Designing a minibinder for a peanut VHS domain protein

The target is a VHS domain-containing protein from Arachis hypogaea.

Target sequence: MNCARRVNQRKGEEKKNTMASSSSSATVAVEKATSDLLMGPDWTMNIEICDSINSNHWQPKDVVKAVKKRIQHKSTKVQLLALTLLETMVKNCGDQVHFQIAERNILDEMIKIVRKKAHMQVRDKILILLDSWQEAFGGPGGKYPQYYWAYEELKMALIYVRPTAKGTFN

Starting binder sequence: MPKLREIVEYIEELEKQGLSEEEFIQRVRERLKELGITRKEAVKHLNDDEDLQKVMELYVDYQGDAVSEAAGFALFLRLFA

Folding the sequences together gives this model.
């Protein structure tokens, strides 16, 4: 927590004094788009983040890294907003975002969250996303087989943690 | 945006004509251009314009394919490509 706050303050100062680096401005934008103060997804902000990637103002790796950190947040609301932002990026940014997601750092985090019995809304959103991505992008002839392998890994994890008599995951 | 109501009405009329997907998309793109509705202006209002949301809903229904709001907005914004 303290290191992240210190890094954010330094990046904020650099933004005021020079052209903002993609790392610092991307982190701030992702944090705003996933704030637990929001009443729901901020679609304007989400699309503006995608546009900053597509115009090459931000490197996709910096944005995906920032989103991964918000998916790791303790707040279910922040996690859900971050997953919605990630979905928006997948739908709007093409290969440059797919490549960063397929490098497994964020996919591994999503699988870990499901294994650790995250809130059902977060788990269900992750399942929906990986199912959609593996179907659209990850089949045997697809460009991103990592989505298929991540989804298969997730399905195997769920088989071993299927609901008991109470019918829910804990 | 008052101009977005005009595009809603236009799309509703196009749906009656049974156009191919390609022709429907082309007609909607042309009408958006005629009305001067830019992508930047549309993005600015994604959170709060009822007519914009109606345009998105109608367009996505014609495509028959959106499973989430994010997918619907992505399809809709391709109209401004």
């Amino acid at each position: 927590m303290n290191c992240a706050r210190r890094v954010n303050q330094r990046k904020g100062e650099e933004k005021k004094n020079t052209m903002a680096s993609s790392s610092s401005s991307a982190t701030v934008a992702v944090e705003k788009a996933t704030s637990d103060l929001l009443m729901g997804p901020d679609w304007t902000m989400n699309i503006e983040i995608c546009d900053s990637i597509n115009s090459n103002h931000w490197q996709p790796k910096d944005v995906v890294k920032a989103v991964k950190k918000r998916i790791q947040h303790k707040s279910t609301k922040v996690q859900l907003l971050a997953l919605t932002l990630l979905e928006t990026m997948v739908k709007n940014c093409g290969d440059q975002v797919h490549f960063q997601i397929a490098e497994r750092n964020i996919l591994d985090e999503m699988i870990k969250i499901v294994r650790k019995k995250a809130h059902m809304q977060v788990r269900d959103k992750i399942l929906i996303l990986l199912d959609s991505w593996q179907e659209a992008f990850g089949g045997p002839g697809g460009k991103y087989p990592q989505y298929y392998w991540a989804y298969e890994e997730l399905k195997m994890a769920l088989i071993y943690v299927r609901p008991t008599a109470k019918g829910t995951f804990n | 945006m008052p101009k977005l109501r005009e595009i809603v009405e236009y799309i509703e009329e196009l749906e009656k004509q049974g156009l191919s997907e390609e022709e429907f998309i082309q007609r909607v793109r042309e009408r958006l251009k005629e009305l001067g509705i830019t992508r930047k202006e549309a993005v600015k209002h994604l959170n709060d314009d009822e007519d914009l949301q109606k345009v998105m809903e109608l367009y996505v229904d014609y495509q028959g394919d959106a499973v989430s709001e994010a997918a619907g907005f992505a399809l809709f914004l391709r109209l401004f490509a």

All structures and outcomes here are computed predictions, not experimental measurements.

1. Problem: Is there any predicted binding benefit from L46A with S68F? Solution: None; the pair is a predicted liability. In the starting binder, loop residue L46 rests against the target's W43 and I47, while S68 in helix 5 hydrogen-bonds to the target's E87. Alanine offers less nonpolar surface, and phenylalanine cannot make that bond. The mutant cannot be placed reliably on the target, and either mutation could be responsible.

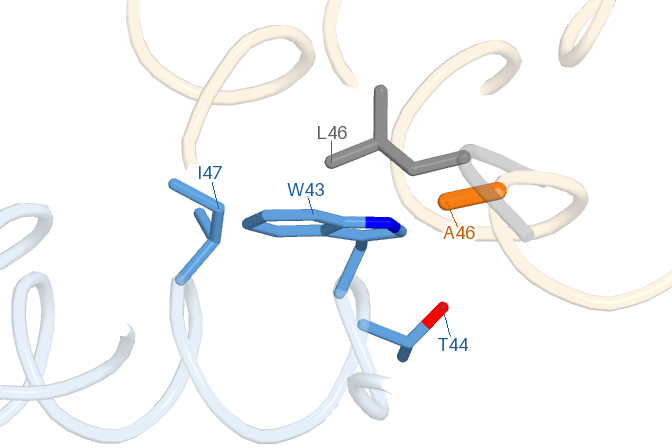
L46A near the target's W43, T44 and I47, with the old side chain gray, the new one orange and target residues blue. Dashes in these pictures mark polar contacts in a single prediction; the text follows the consensus of the predictions, so the two can differ.

2. Problem: In the model, do R39Y and L46Q tighten or loosen the complex? Solution: They loosen it greatly, and no dependable binding arrangement emerges. The binder's R39, in helix 3, forms a salt bridge with the target's D51, which uncharged tyrosine cannot replace. Glutamine at 46 would also bring a polar amide to a nonpolar patch.

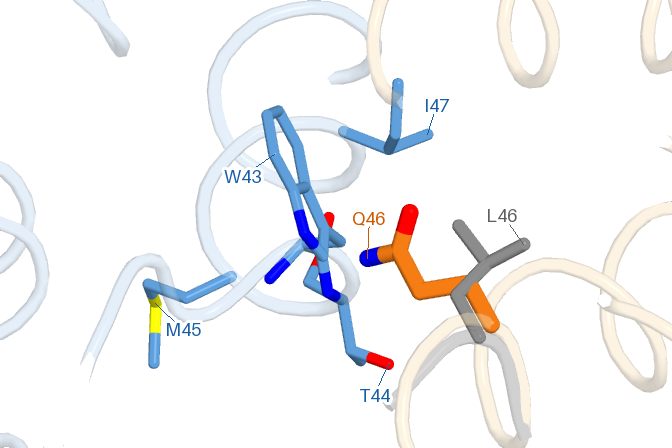
L46Q laid onto the earlier pose, near the target's W43, T44, M45 and I47.

3. Problem: Suppose someone swaps in R39Y and N47I. Is that a predicted upgrade for binding? Solution: No, a steep downgrade, with the binder's placement left uncertain. The binder's loop residue N47 hydrogen-bonds to the target's D42 and to the backbone of W43 and T44. An isoleucine side chain cannot do this, so the mutant probably gives up these bonds along with the salt bridge.

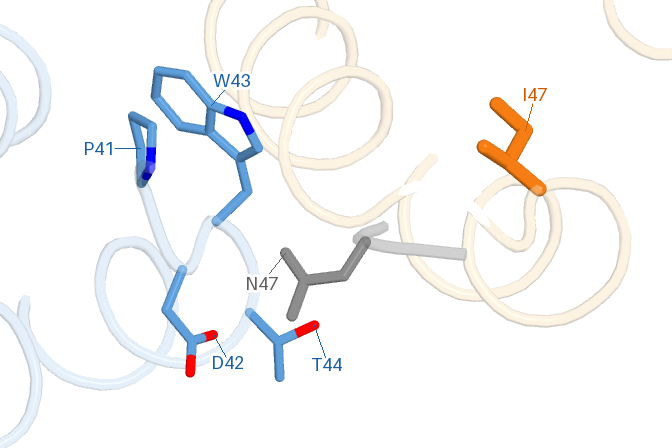
N47I laid onto the earlier pose, near the target's P41, D42, W43 and T44.

4. Problem: How do Y62D and E69M change predicted binding? Solution: They boost it. Binder loop position 62 has no lasting contact with the target before or after. Position 69, in helix 5, leans on the target's W43 either way, but uncharged methionine may suit that aromatic ring better than glutamate. The binder's R78 also gains a hydrogen bond to the backbone of the target's K91. Both mutations are carried forward.

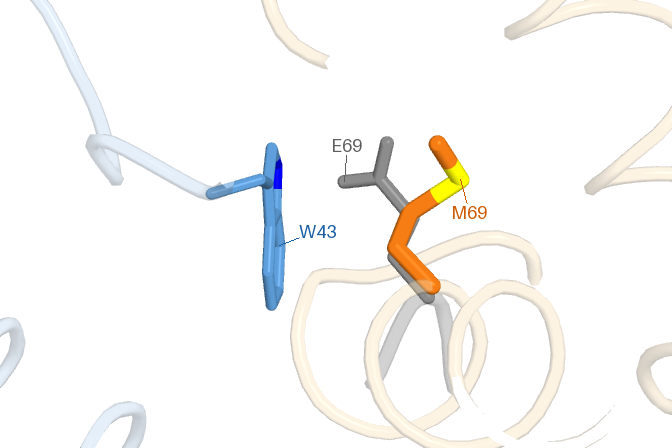
E69M beside the target's W43.

5. Problem: Is the R39A, H45F mutant a poorer predicted binder than the best design so far? Solution: Yes, much poorer, and the model cannot settle on a complex. In binder helix 3, H45 only grazes the target's T44, whereas R39 supplies the salt bridge to D51. Losing that charge pair is the likelier cause, though the phenylalanine may contribute.

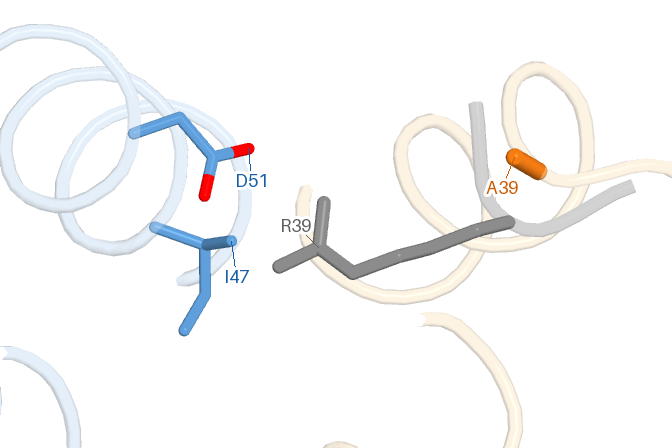
R39A laid onto the earlier pose, near the target's I47 and D51.

6. Problem: Estimate whether F24I with F73I improves, impairs or maintains binding. Solution: The pair is predicted to improve it. Binder position 24, in helix 2, makes no consistent target contact in either form. In helix 5, F73 meets only the target's W43, while I73 reaches both W43 and I47. The branched side chain may fit this patch better, although its effect is not isolated. Both mutations are kept.

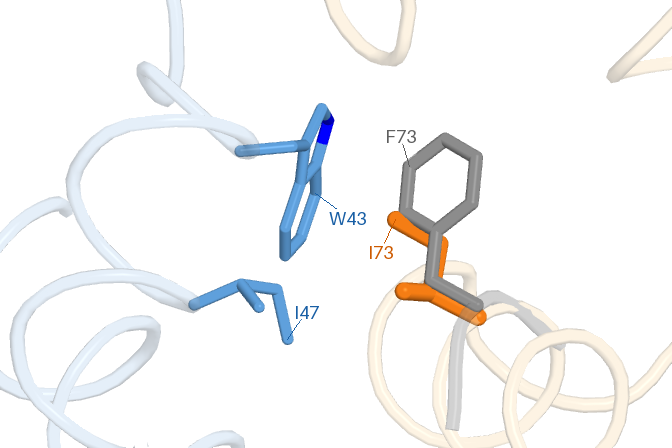
F73I beside the target's W43 and I47.

7. Problem: Does the model show any binding benefit from L46I with M69E? Solution: None; they are a major liability. The binder's I46 keeps the target's W43 but trades I47 for T44, suggesting that leucine's shape matters. E69 still touches W43 but returns a charge to the ring's side. A hydrogen bond gained between the binder's N47 and the target's T44 does not compensate.

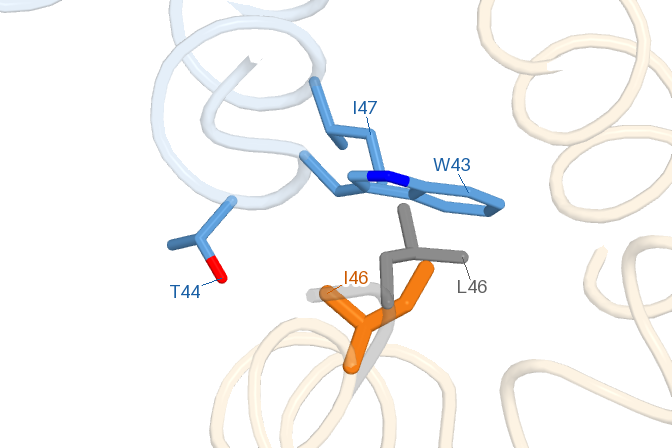
L46I near the target's W43, T44 and I47.

8. Problem: Do A70L and L77M tighten or loosen the modelled complex? Solution: They loosen it considerably. In binder helix 5, A70 sits against the target's W43 and E87. Leucine reaches T88 and K91 as well, but the binder's A71 and A74 both lose touch with K91. Position 77 meets the target's I47 either way. The added bulk at 70 may prop the helix away from the target.

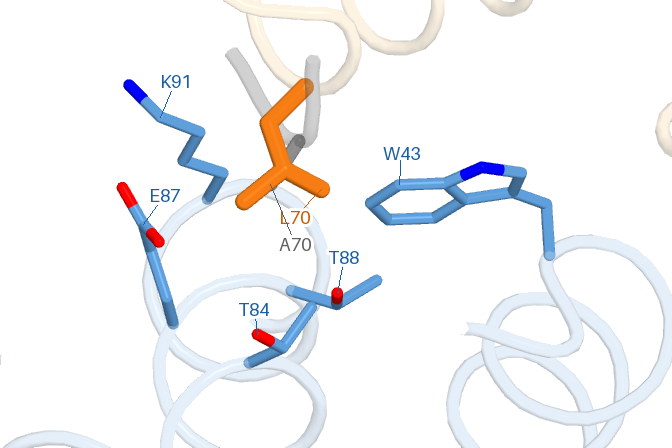
A70L among the target's W43, T84, E87, T88 and K91.

9. Problem: Would swapping in V43T and A70E upgrade predicted binding? Solution: No, it is a severe downgrade that leaves the docking unresolved. The binder's V43, in helix 3, nestles against the target's T44 and I47 and hydrogen-bonds to T44 through its backbone. Threonine would make that spot more polar, while glutamate at 70 would face the target's E87 and probably be repelled.

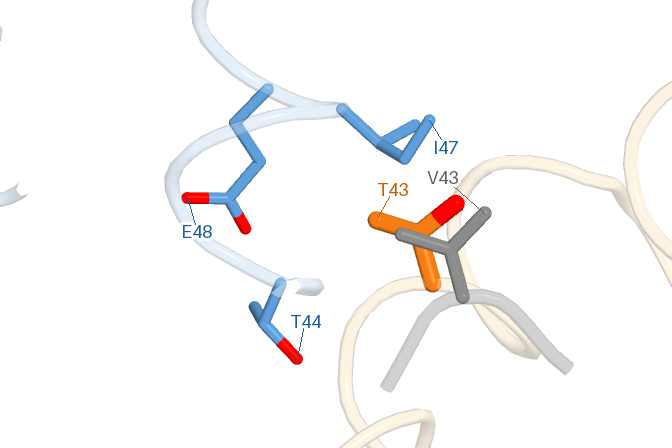
V43T near the target's T44, I47 and E48.

10. Problem: What do V67T and M69Q do to computed binding? Solution: They strengthen it. In binder helix 5, V67 has no regular target contact, but T67 lies against the target's E87 and hydrogen-bonds to both E87 and K125. Q69 stays on the target's W43 and adds a hydrogen bond to it. The binder's A66 now meets W43, and A70 takes over the K91 contact from A71. The new polar bonds plausibly explain the gain, and both mutations stay.

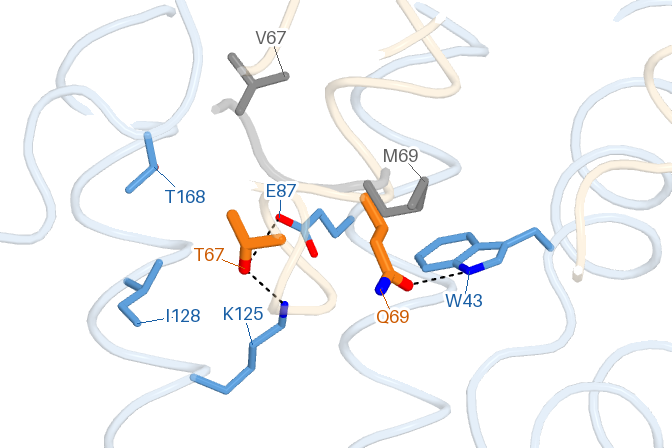
V67T and M69Q, with the old binder laid onto the new pose, near the target's W43, E87, K125, I128 and T168.

11. Problem: Is the D48S, Q63P mutant expected to bind more poorly than the best design so far? Solution: Yes, it is a poorer binder in the model. Neither binder loop position holds a target contact before or after. Nearby, the binder's L46 loses the target's I47, while N47 gains a hydrogen bond to T44. An indirect shift in that loop may be the cause.

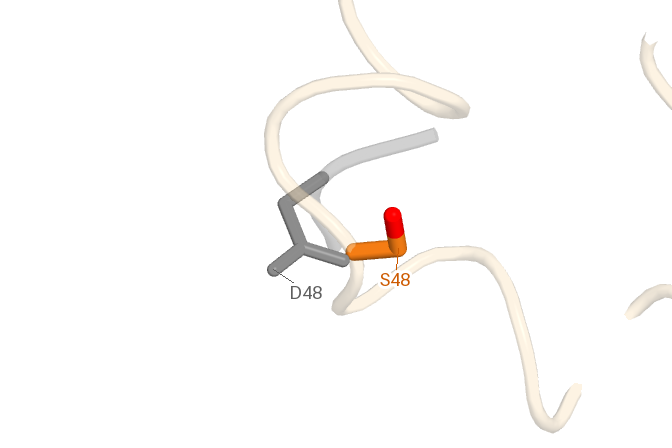
D48S, with no target residue close enough to be drawn.

12. Problem: Are L52V and Q63P likely to improve, impair or maintain binding? Solution: They are predicted to improve it. Neither binder position 52, in helix 4, nor 63 engages the target, and Q69 loses its hydrogen bond to the target's W43, so the contacts do not explain the gain. Since Q63P also appears in mutant 11, its partner mutation seems to decide the difference. L52V and Q63P are both retained.

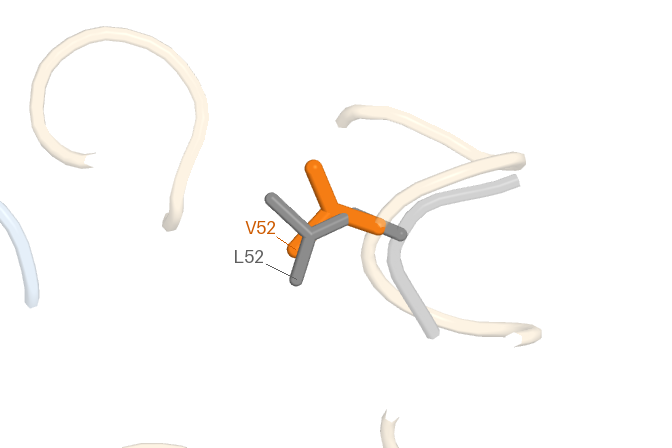
L52V, with no target residue near enough to be drawn.

13. Problem: Do A66P and I73F bring any predicted binding benefit? Solution: No, they are a liability. In binder helix 5, A66 rests on the target's W43, whereas proline only brushes P41, W43, T84 and E87. Restoring F73 keeps W43 but forfeits the target's I47. This agrees with mutant 6 in suggesting that isoleucine fits better, though proline may share the blame.

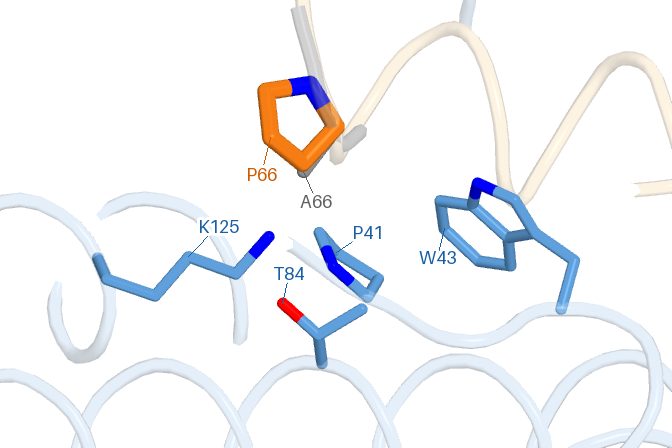
A66P near the target's P41, W43, T84 and K125.

14. Problem: In the model, do N47Y and L77I tighten or loosen the complex? Solution: They loosen it sharply, leaving no trustworthy structure. Tyrosine is probably too large to reproduce the hydrogen bonds from the binder's N47 to the target's D42 and W43 backbone. Isoleucine at 77 branches closer to the backbone than leucine and may fit less well against the target's I47.

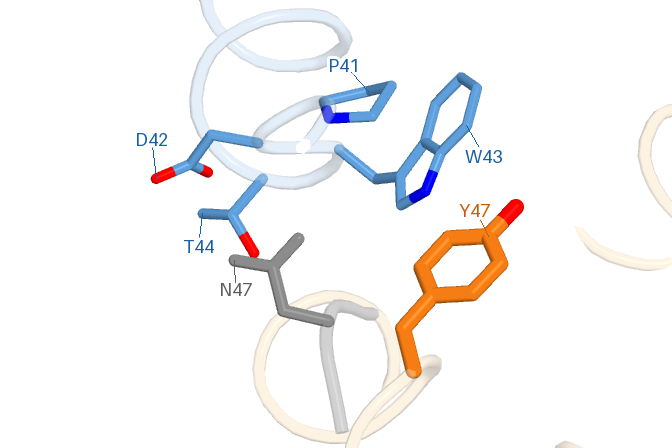
N47Y laid onto the earlier pose, near the target's P41, D42, W43 and T44.

15. Problem: Suppose A66S and A70G go in. Is that an upgrade in predicted binding? Solution: No, a downgrade. The binder's S66 keeps the target's W43 and adds a hydrogen bond to K125, and Q69 regains its bond to W43. However, G70 only skims W43 and K91 and loses E87. Removing alanine's methyl group may leave a gap and make the helix less stable, outweighing the added bonds.

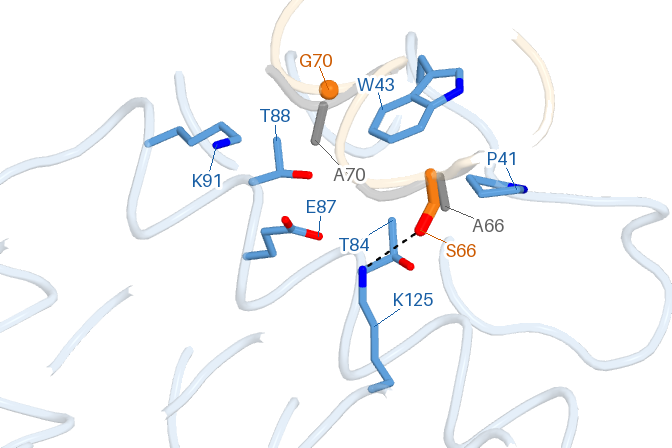
A66S and A70G near the target's P41, W43, T84, E87, T88, K91 and K125.

16. Problem: How do V43L and A70T affect modelled binding? Solution: They erode it badly. The binder's L43 preserves valine's backbone bond to the target's T44 and its contact with I47. T70 keeps the target's E87 and K91 and picks up T88, but loses W43. That loss points toward position 70, although the larger leucine could also cost something.

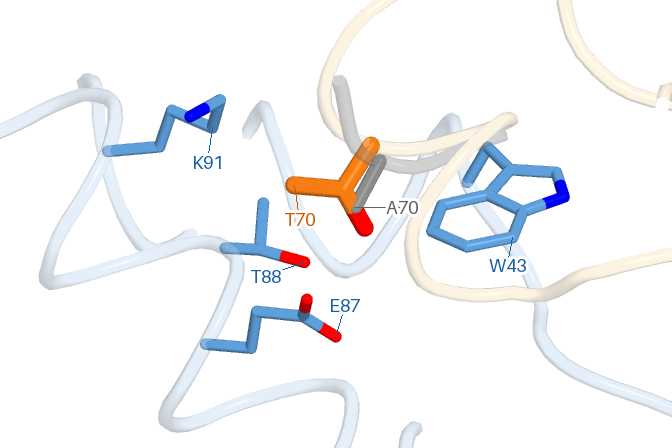
A70T near the target's W43, E87, T88 and K91.

17. Problem: Is the N47Y, A70W mutant a poorer predicted binder than the best design so far? Solution: Yes, far poorer, with no credible placement on the target. Tyrosine again replaces the binder's hydrogen-bonding N47 amide. Tryptophan probably cannot fit where A70 tucks among the target's W43, E87 and K91. Either mutation might be enough.

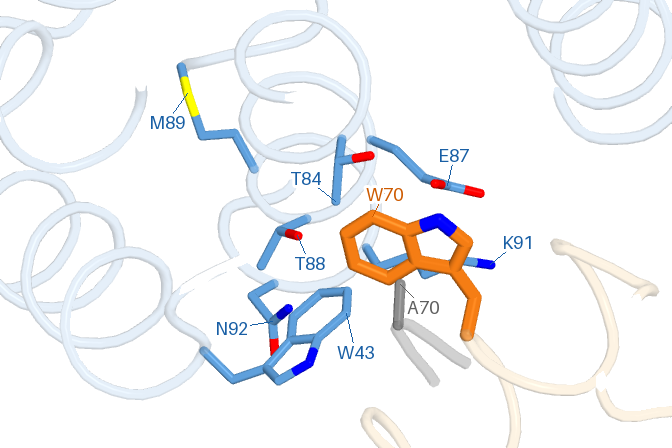
A70W laid onto the earlier pose, near the target's W43, T84, E87, T88, M89, K91 and N92.

The best design overall is mutant 12, which carries F24I, L52V, Y62D, Q63P, V67T, E69Q and F73I. Its interface is modelled with confidence, and its predicted binding is far better than that of the starting design.

Final binder sequence: MPKLREIVEYIEELEKQGLSEEEIIQRVRERLKELGITRKEAVKHLNDDEDVQKVMELYVDDPGDATSQAAGIALFLRLFA

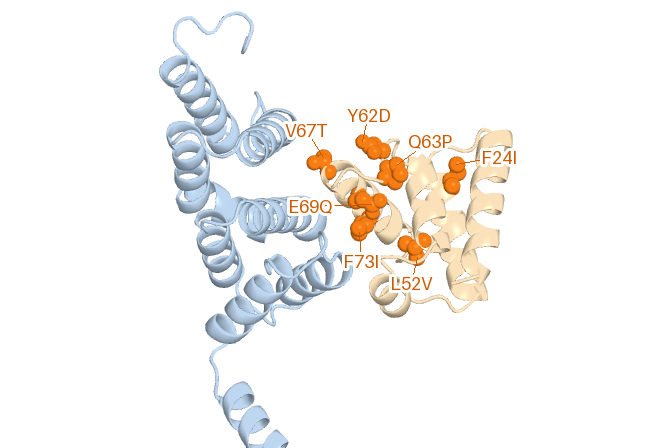
The final complex, with the target pale blue, the binder pale orange and side chains that differ from the start shown as orange spheres.

Because mutations come in pairs, the preferences at single positions are inferences. The predictions favor covering the target's W43 and I47 with well-fitted nonpolar side chains: valine at binder position 43, leucine at 46 and 77, isoleucine at 73, and alanine at 66 and 70. Position 70 appears especially demanding, since every mutant with a larger or smaller residue there fares worse. At 69, beside W43, they favor an uncharged side chain such as glutamine.

Around this patch, the predictions favor specific polar partners: the binder's R39 for the target's D51, N47 for D42 and the W43 backbone, and T67 for E87 and K125. They disfavor removing the positive charge at 39, replacing the amide at 47, reshaping L46, and adding bulk or negative charge at 70.